The target is a DUF1871 domain-containing protein from Bacillota.

Target sequence: MKYNKIEKIINDWDPINLFPYSPPDEYRTEIEKIYNSCDKVCDKEALGRLIYKVFVDEFGDDVFKFNVNKCVEIAGLILSEDTL

Starting minibinder sequence: MSEREEDRRDLEELKDLLERMERLIRLFEKSRSRRRERRLERVLETFEAFFRRFLEKLKKRKPPDEVLRRWRRTIERIERAFAQFDELIRRKKQ

Predicted structure:
């Protein structure tokens, strides 16, 4: 699993609406947590729950407005072989 | 692109920046997490750097007085939002 693929997917999503005002590496902490977990998690549902927890823990649920189902969709993109 | 289209897009950019700043400042104010507070402080510093660069570009264009008045109002609100944020930082460190 490549870090750059995860970075592109997360940056394109921009779930906190940081861009274009923040530099492109602002989500590095979240991307690293997702990247480090991808080797251990092949399950889209489990990775989706991880993504949800990562963003809610950092930003709270009043700024991070997405539900677990959206995070599972993002996990599906990350786990897909042909996304890029 | 006409100068009027550029002026409109630039004002929209300033208003969008302000809206995003205000949302993040509210999150900072409500936060009880030192980690989140430090993260938001860094994020808002990057927003300010962007604003200052963008403002320098706008000044070089020498827009008509009516456009300056429209931009000035939003620019002043952005500067007040940064001043409010600086005050919040100081209060939280007491």
């Amino acid at each position: 699993m490549k870090y750059n693929k995860i970075e592109k997917i997360i940056n394109d999503w921009d779930p906190i609406n940081l861009f274009p005002y923040s530099p492109p590496d602002e989500y590095r902490t979240e991307i690293e947590k997702i990247y480090n977990s991808c080797d251990k998690v092949c399950d889209k549902e489990a990775l989706g729950r991880l993504i949800y927890k990562v963003f809610v823990d950092e930003f709270g649920d009043d700024v991070f407005k997405f539900n677990v189902n959206k995070c599972v969709e993002i996990a599906g993109l990350i786990l897909s072989e042909d996304t890029l | 692109m006409s100068e009027r289209e550029e002026d409109r897009r630039d004002l929209e950019e300033l208003k969008d920046l302000l809206e995003r700043m205000e949302r993040l400042i509210r999150l900072f104010e409500k936060s009880r997490s030192r980690r989140r507070e430090r993260r938001l402080e860094r994020v808002l510093e990057t927003f300010e750097a962007f604003f200052r660069r963008f403002l320098e570009k706008l000044k070089k264009r020498k827009p008509p007085d009516e456009v300056l008045r429209r931009w000035r109002r939003t620019i002043e609100r952005i500067e007040r939002a940064f001043a409010q944020f600086d005050e919040l930082i100081r209060r939280k460190k007491q």

All structures and binding effects described here were computed, and none has been checked by experiment.

## Trial 1: Glu13

The mutation p.Glu13Tyr replaced a glutamate in the binder's first helix that rested against Tyr21, in a target loop. Computed binding fell sharply, and the starting design remained the baseline. The mutant had no reliable modelled placement, so its contacts could not be read. A bulky ring may fit poorly beside the target's tyrosine.

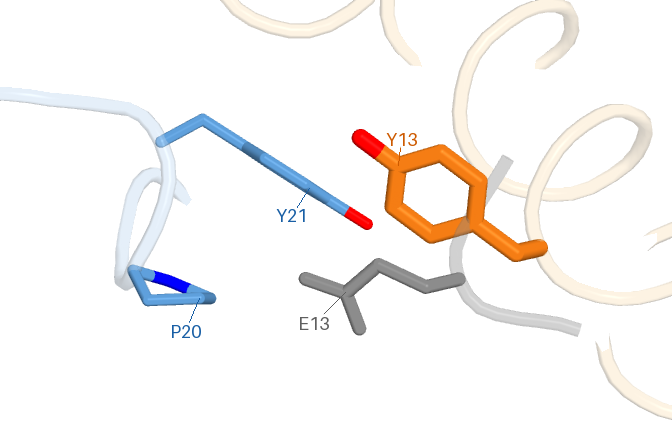
The site of p.Glu13Tyr near target Pro20 and Tyr21, with the old side chain gray, the new one orange and target residues blue. Here and below, any dashes link polar atoms that lie close in one sampled model; a bond that most other predictions lack is treated as absent in the text.

## Trial 2: Leu17 and Arg20

This trial combined p.Leu17Phe and p.Arg20Lys in the first helix. Both original residues lay against target Tyr21, and Arg20 also touched target Asn17. Predicted binding was essentially unchanged, and neither mutation was kept.

Phe17 still met Tyr21, while Lys20 added hydrogen bonds to target Asn17 and the backbone of target Phe19. Gains like these may have been offset by losses, including the hydrogen bond from binder Thr46 to target Ser22.

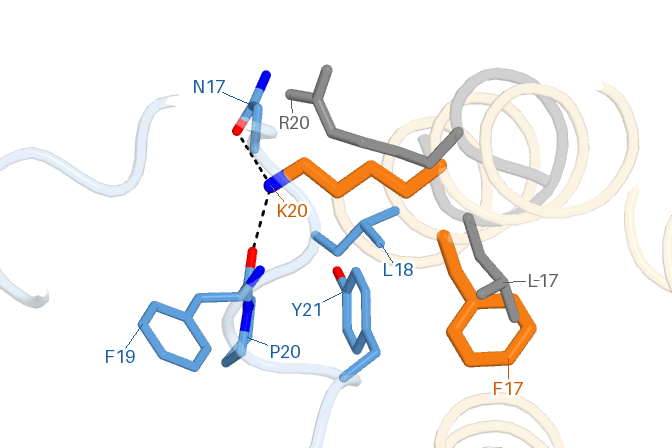
The mutations p.Leu17Phe and p.Arg20Lys beside target Asn17 through Tyr21.

## Trial 3: Arg36 and Phe50

In the second helix, p.Arg36Tyr removed an arginine that hydrogen-bonded to the backbone of target Glu58, and p.Phe50Ile removed a ring lying on target Pro20 and Tyr21. The pair was predicted to impair binding severely and was discarded. No trustworthy arrangement of the complex emerged, and the damage could not be assigned to either mutation.

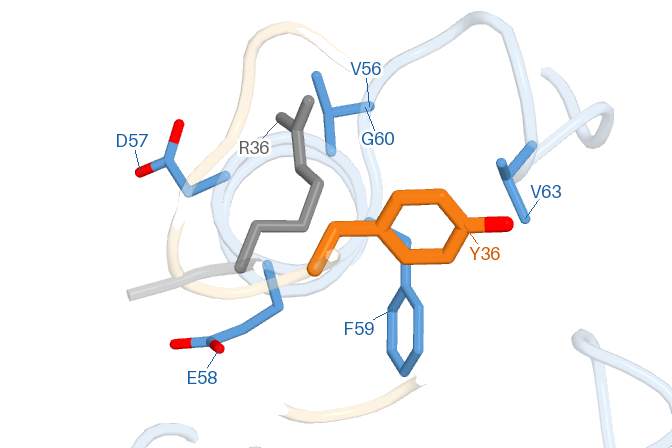
The site of p.Arg36Tyr near target Val56 through Gly60 and Val63.

## Trial 4: Leu17 and Glu48

Here p.Leu17Phe, at the leucine touching target Tyr21, was paired with p.Glu48Arg, at a second-helix position with no lasting target contact. Computed binding went up, and the double mutant became the baseline.

Phe17 lay against Tyr21, while Arg48 made no stable contact with the target. A larger aromatic surface might suit the tyrosine, and the charge reversal might favor this acidic target from a distance. Neither mutation was tested alone, so the credit belonged to the pair.

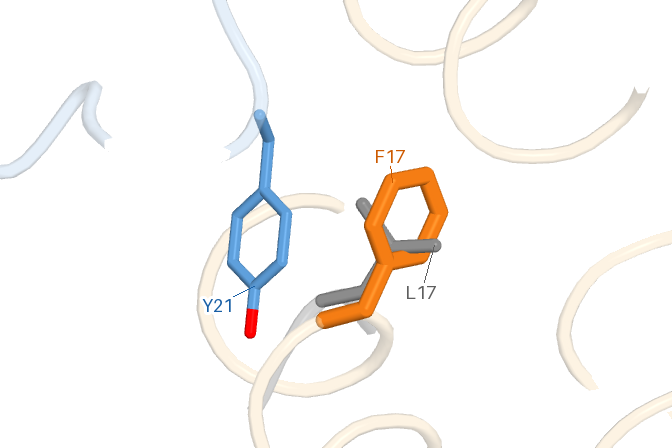
The mutation p.Leu17Phe beside target Tyr21.

## Trial 5: Glu13

The mutation p.Glu13Tyr was tried on the new baseline, where Glu13 both touched target Tyr21 and hydrogen-bonded to it through the binder's backbone. The mutant was predicted to bind far more weakly and was dropped.

Tyr13 only grazed Tyr21, and more distant contacts disappeared, including the bond from binder Thr46 to target Ser22. Together with trial 1, this suggested that a tyrosine here disturbs how the binder sits on the loop.

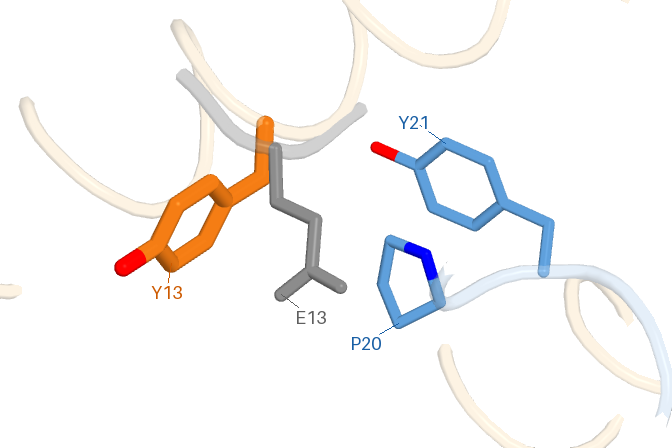
The mutation p.Glu13Tyr near target Pro20 and Tyr21.

## Trial 6: Arg35

In the second helix, p.Arg35Lys replaced an arginine that hydrogen-bonded to the backbone of target Asp57 and sat near the similarly charged target Lys33. Computed binding hardly moved, so the baseline stood. Lys35 formed a salt bridge with target Glu58 but stayed close to Lys33. One polar contact had apparently been traded for another, with any repulsion left in place.

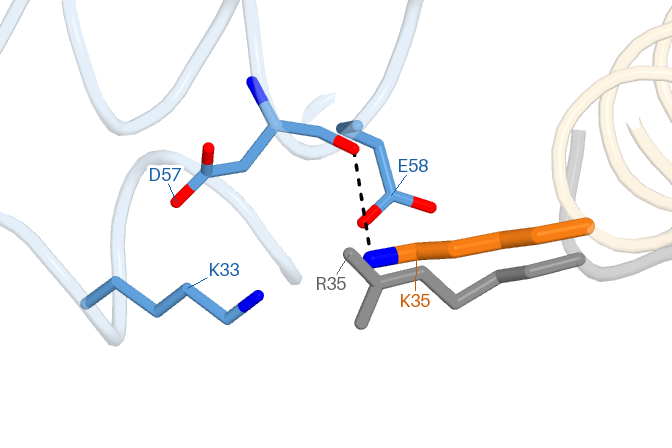
The mutation p.Arg35Lys among target Lys33, Asp57 and Glu58.

## Trial 7: Arg23

The mutation p.Arg23Met removed a first-helix arginine that hydrogen-bonded to the backbones of target Ile16 and Val63. Predicted binding was reduced, and Arg23 stayed.

Met23 leaned on Val63 but could not donate those bonds, and binder Arg35 lost its bond to target Asp57. New contacts, including a salt bridge from binder Lys30 to target Asp62, apparently did not compensate. A nonpolar side chain may suit this spot poorly.

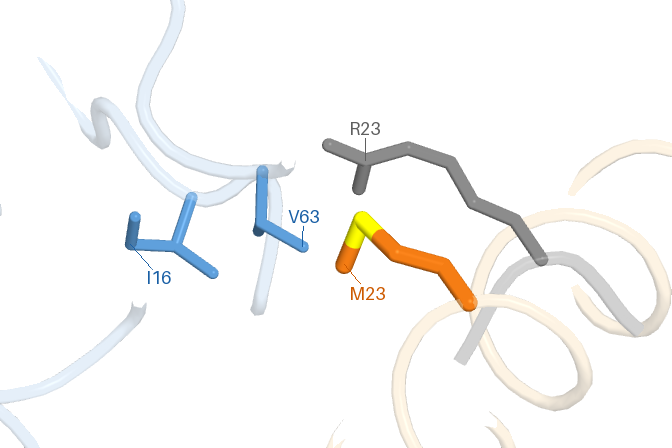
The mutation p.Arg23Met near target Ile16 and Val63.

## Trial 8: Asp16

With p.Asp16Gly, the first helix gave up a side chain that both touched and hydrogen-bonded to target Tyr21. Computed binding dropped steeply, and the mutation was rejected.

Gly16 had no persistent target contact, and binder Glu13 stopped packing against Tyr21 too. An aspartate can accept a hydrogen bond from a tyrosine hydroxyl, whereas glycine has no side chain and tends to loosen helices. Both effects could have contributed.

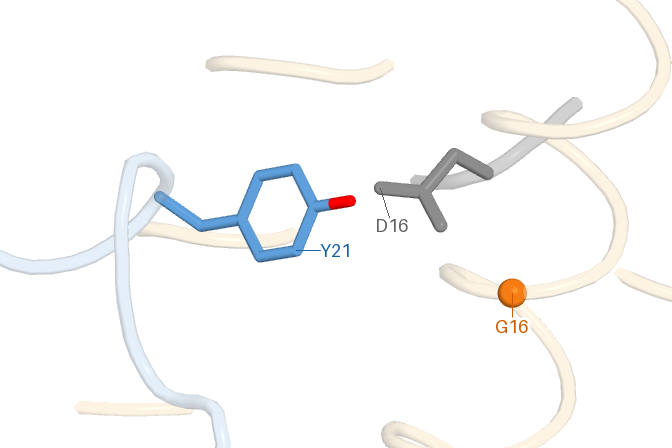
The mutation p.Asp16Gly beside target Tyr21.

## Trial 9: Lys30

The mutation p.Lys30Arg changed a first-helix residue that had no consistent target contact in the baseline. It was predicted to make little difference and was not retained. Arg30 likewise failed to engage the target steadily, and preserving the charge probably left little to distinguish the designs.

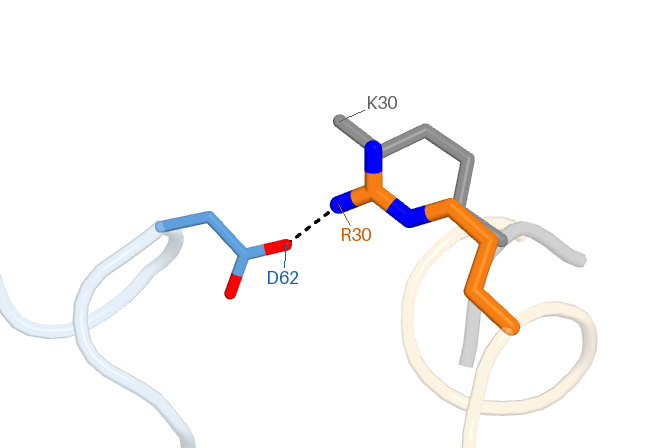
The mutation p.Lys30Arg near target Asp62.

## Trial 10: Arg36

In this baseline, binder Arg36 hydrogen-bonded to the backbone of target Val56 and lay against target Phe59 and Gly60. Shortening it through p.Arg36Val was predicted to improve binding, and this design became the baseline.

Val36 kept only the Phe59 contact, while binder Val43 gained one with target Leu18. A compact hydrophobic side chain may cover the phenylalanine without the cost of immobilizing a long, charged one, perhaps letting the second helix settle closer.

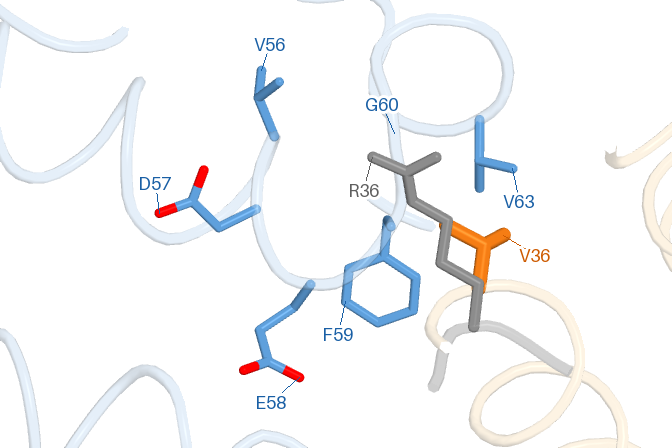
The mutation p.Arg36Val near target Phe59 and its neighbors Val56, Asp57, Glu58 and Gly60.

## Trial 11: Arg23 and Arg35

This trial joined p.Arg23Glu with p.Arg35Lys. Binder Arg23 had been bonded to the backbone of target Ile16, and binder Arg35 had formed a salt bridge with target Glu58, near target Lys33. Predicted binding stayed about level, and neither mutation was carried forward.

Lys35 preserved the salt bridge, while Glu23 lost steady contact with the target. The Ile16 bond thus seemed dispensable in this combination, so lost hydrogen bonding alone may not explain the methionine result in trial 7.

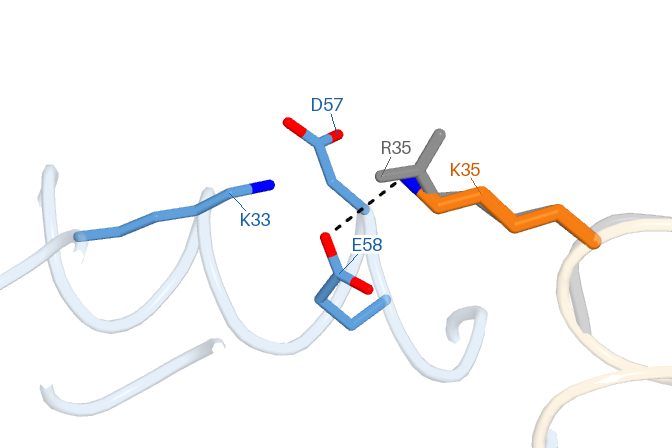
The mutation p.Arg35Lys beside target Lys33, Asp57 and Glu58.

## Trial 12: Leu27

The mutation p.Leu27Asn put a polar amide in place of a first-helix leucine resting on target Val63. It was expected to hurt binding badly and was set aside.

Asn27 hydrogen-bonded to the backbone of target Phe59, but the binder shifted position, and its Asp16 lost hold of target Tyr21. The hydrophobic contact with Val63 probably helped keep the whole helix aligned.

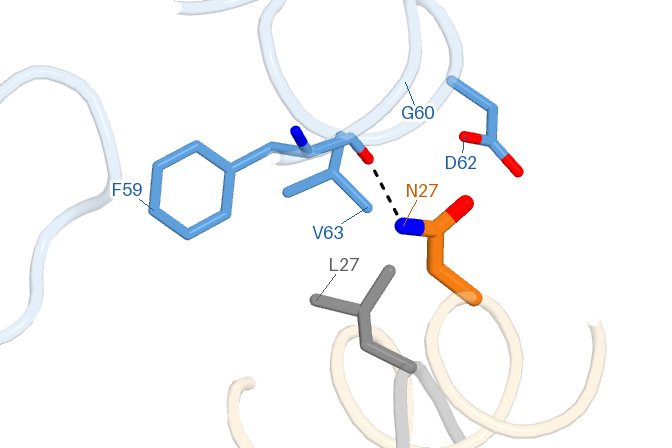
The mutation p.Leu27Asn near target Phe59, Gly60, Asp62 and Val63, with the old binder superimposed on the new pose.

## Trial 13: Leu24

In the first helix, p.Leu24His replaced a residue that only brushed target Leu18. Computed binding was much the same, and the baseline was retained.

His24 hydrogen-bonded to the backbone of target Ile16 and touched target Asn17, and binder Phe47 reached Leu18. However, the backbone bond from binder Glu13 to target Tyr21 disappeared, so gains and losses may have cancelled.

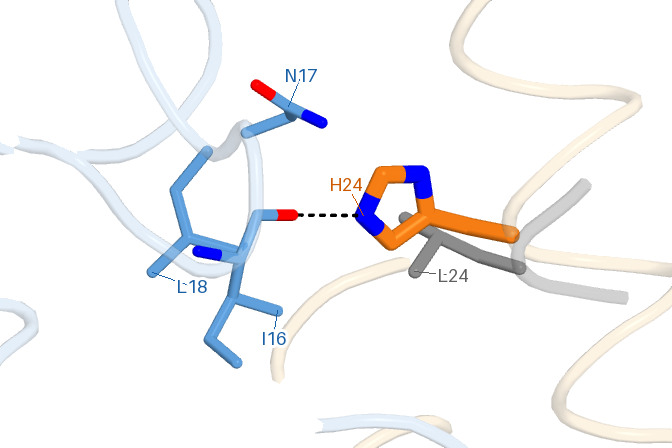
The mutation p.Leu24His beside target Ile16, Asn17 and Leu18.

## Trial 14: Phe50

The mutation p.Phe50Met exchanged the second-helix ring covering target Pro20 and Tyr21 for a flexible chain. Computed binding went down, so Phe50 was kept.

Met50 reached Tyr21 but not Pro20, and binder Thr46 lost its contacts with target Ser22. A flat aromatic face probably covers the proline and tyrosine better, which would also fit the result of trial 3, where isoleucine was one of the changes.

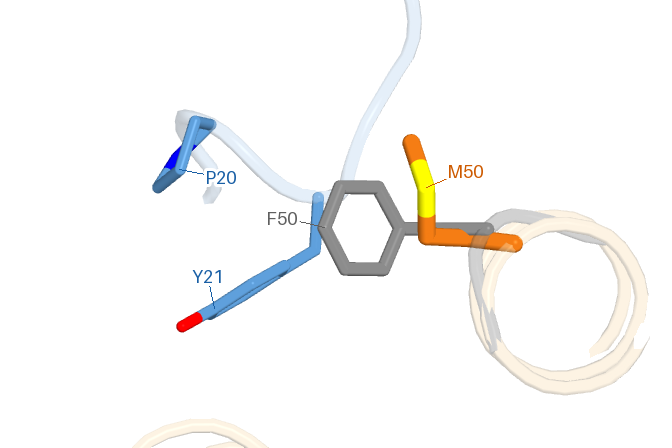
The mutation p.Phe50Met beside target Pro20 and Tyr21.

## Trial 15: Arg39

The mutation p.Arg39His altered a second-helix arginine that formed salt bridges with target Glu26, Glu30 and Glu58. It also bonded to the Glu26 backbone and lay against target Phe59. Predicted binding was greatly reduced, and the mutation was not adopted.

The modelled complex was too uncertain to show new contacts. Histidine is shorter and mostly neutral at physiological pH, so it probably could not satisfy this acidic cluster.

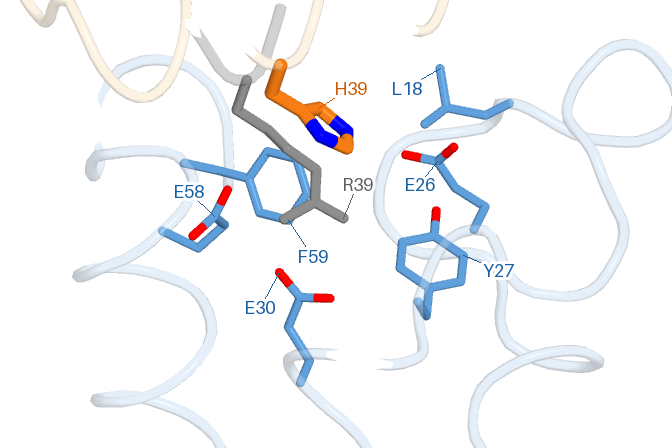
The site of p.Arg39His near target Glu26, Glu30, Glu58 and Phe59.

## Trial 16: Arg9 and Asp16

Two first-helix mutations came together: p.Arg9Ala, at a residue without regular target contact, and p.Asp16Gly, at the aspartate hydrogen-bonded to target Tyr21. The design was predicted to bind more weakly and did not replace the baseline.

Ala9 did not engage the target, Gly16 scarcely reached Tyr21, and binder Arg20 lost its bond to the backbone of target Asn17. Removing Asp16 was the likelier cause, given trial 8. The decline was milder here, but the baseline also differed, so Ala9 could not be credited.

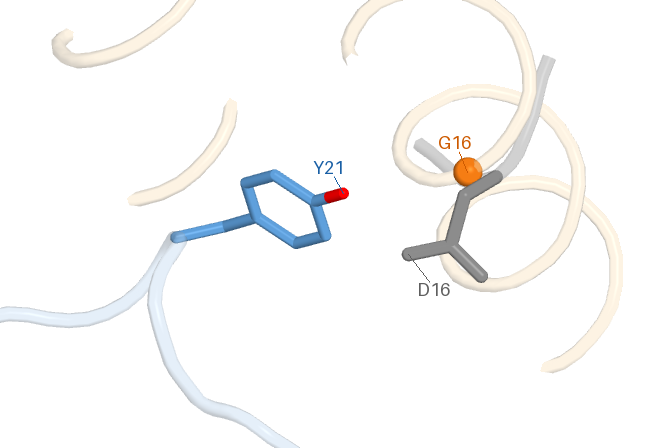
The mutation p.Asp16Gly near target Tyr21.

## The resulting design

The best design came from trial 10 and carried p.Leu17Phe, p.Arg36Val and p.Glu48Arg. It had a confidently modelled interface and was predicted to bind far more tightly than the starting minibinder.

Final sequence: MSEREEDRRDLEELKDFLERMERLIRLFEKSRSRRVERRLERVLETFRAFFRRFLEKLKKRKPPDEVLRRWRRTIERIERAFAQFDELIRRKKQ

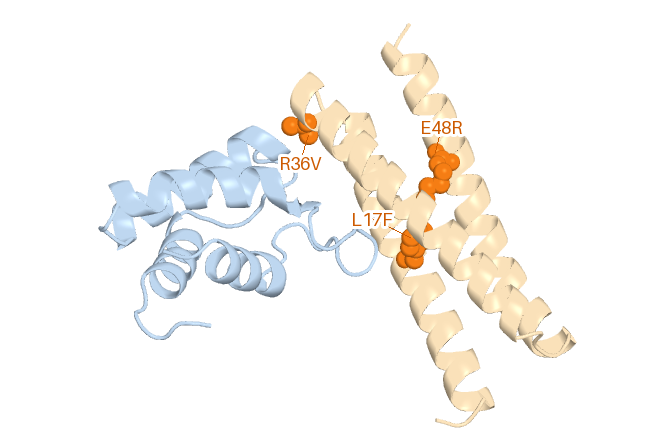
The whole final complex, with the target pale blue, the binder pale orange and side chains that differ from the start as orange spheres.

## What the target wants

The predictions favored surrounding target Tyr21 with binder Glu13, Asp16, Phe17, Arg20, Phe47 and Phe50. They supported a hydrogen-bond acceptor at position 16 and an aromatic ring at 50, while Phe17 gained support only alongside Arg48. Binder Thr46 extended this patch by bonding to target Ser22, though it was never mutated.

Elsewhere, the predictions favored a long, positive side chain at binder position 39 for target Glu26, Glu30 and Glu58, a hydrophobic one at 27 for target Val63, and a compact nonpolar one at 36 for target Phe59. Binder positions 24, 30 and 35 tolerated the substitutions tried.

They argued against tyrosine at binder position 13, glycine at 16, methionine at 23 or 50, asparagine at 27 and histidine at 39. New hydrogen bonds did not by themselves improve computed binding, so each is best weighed against the contacts lost across the rest of the interface.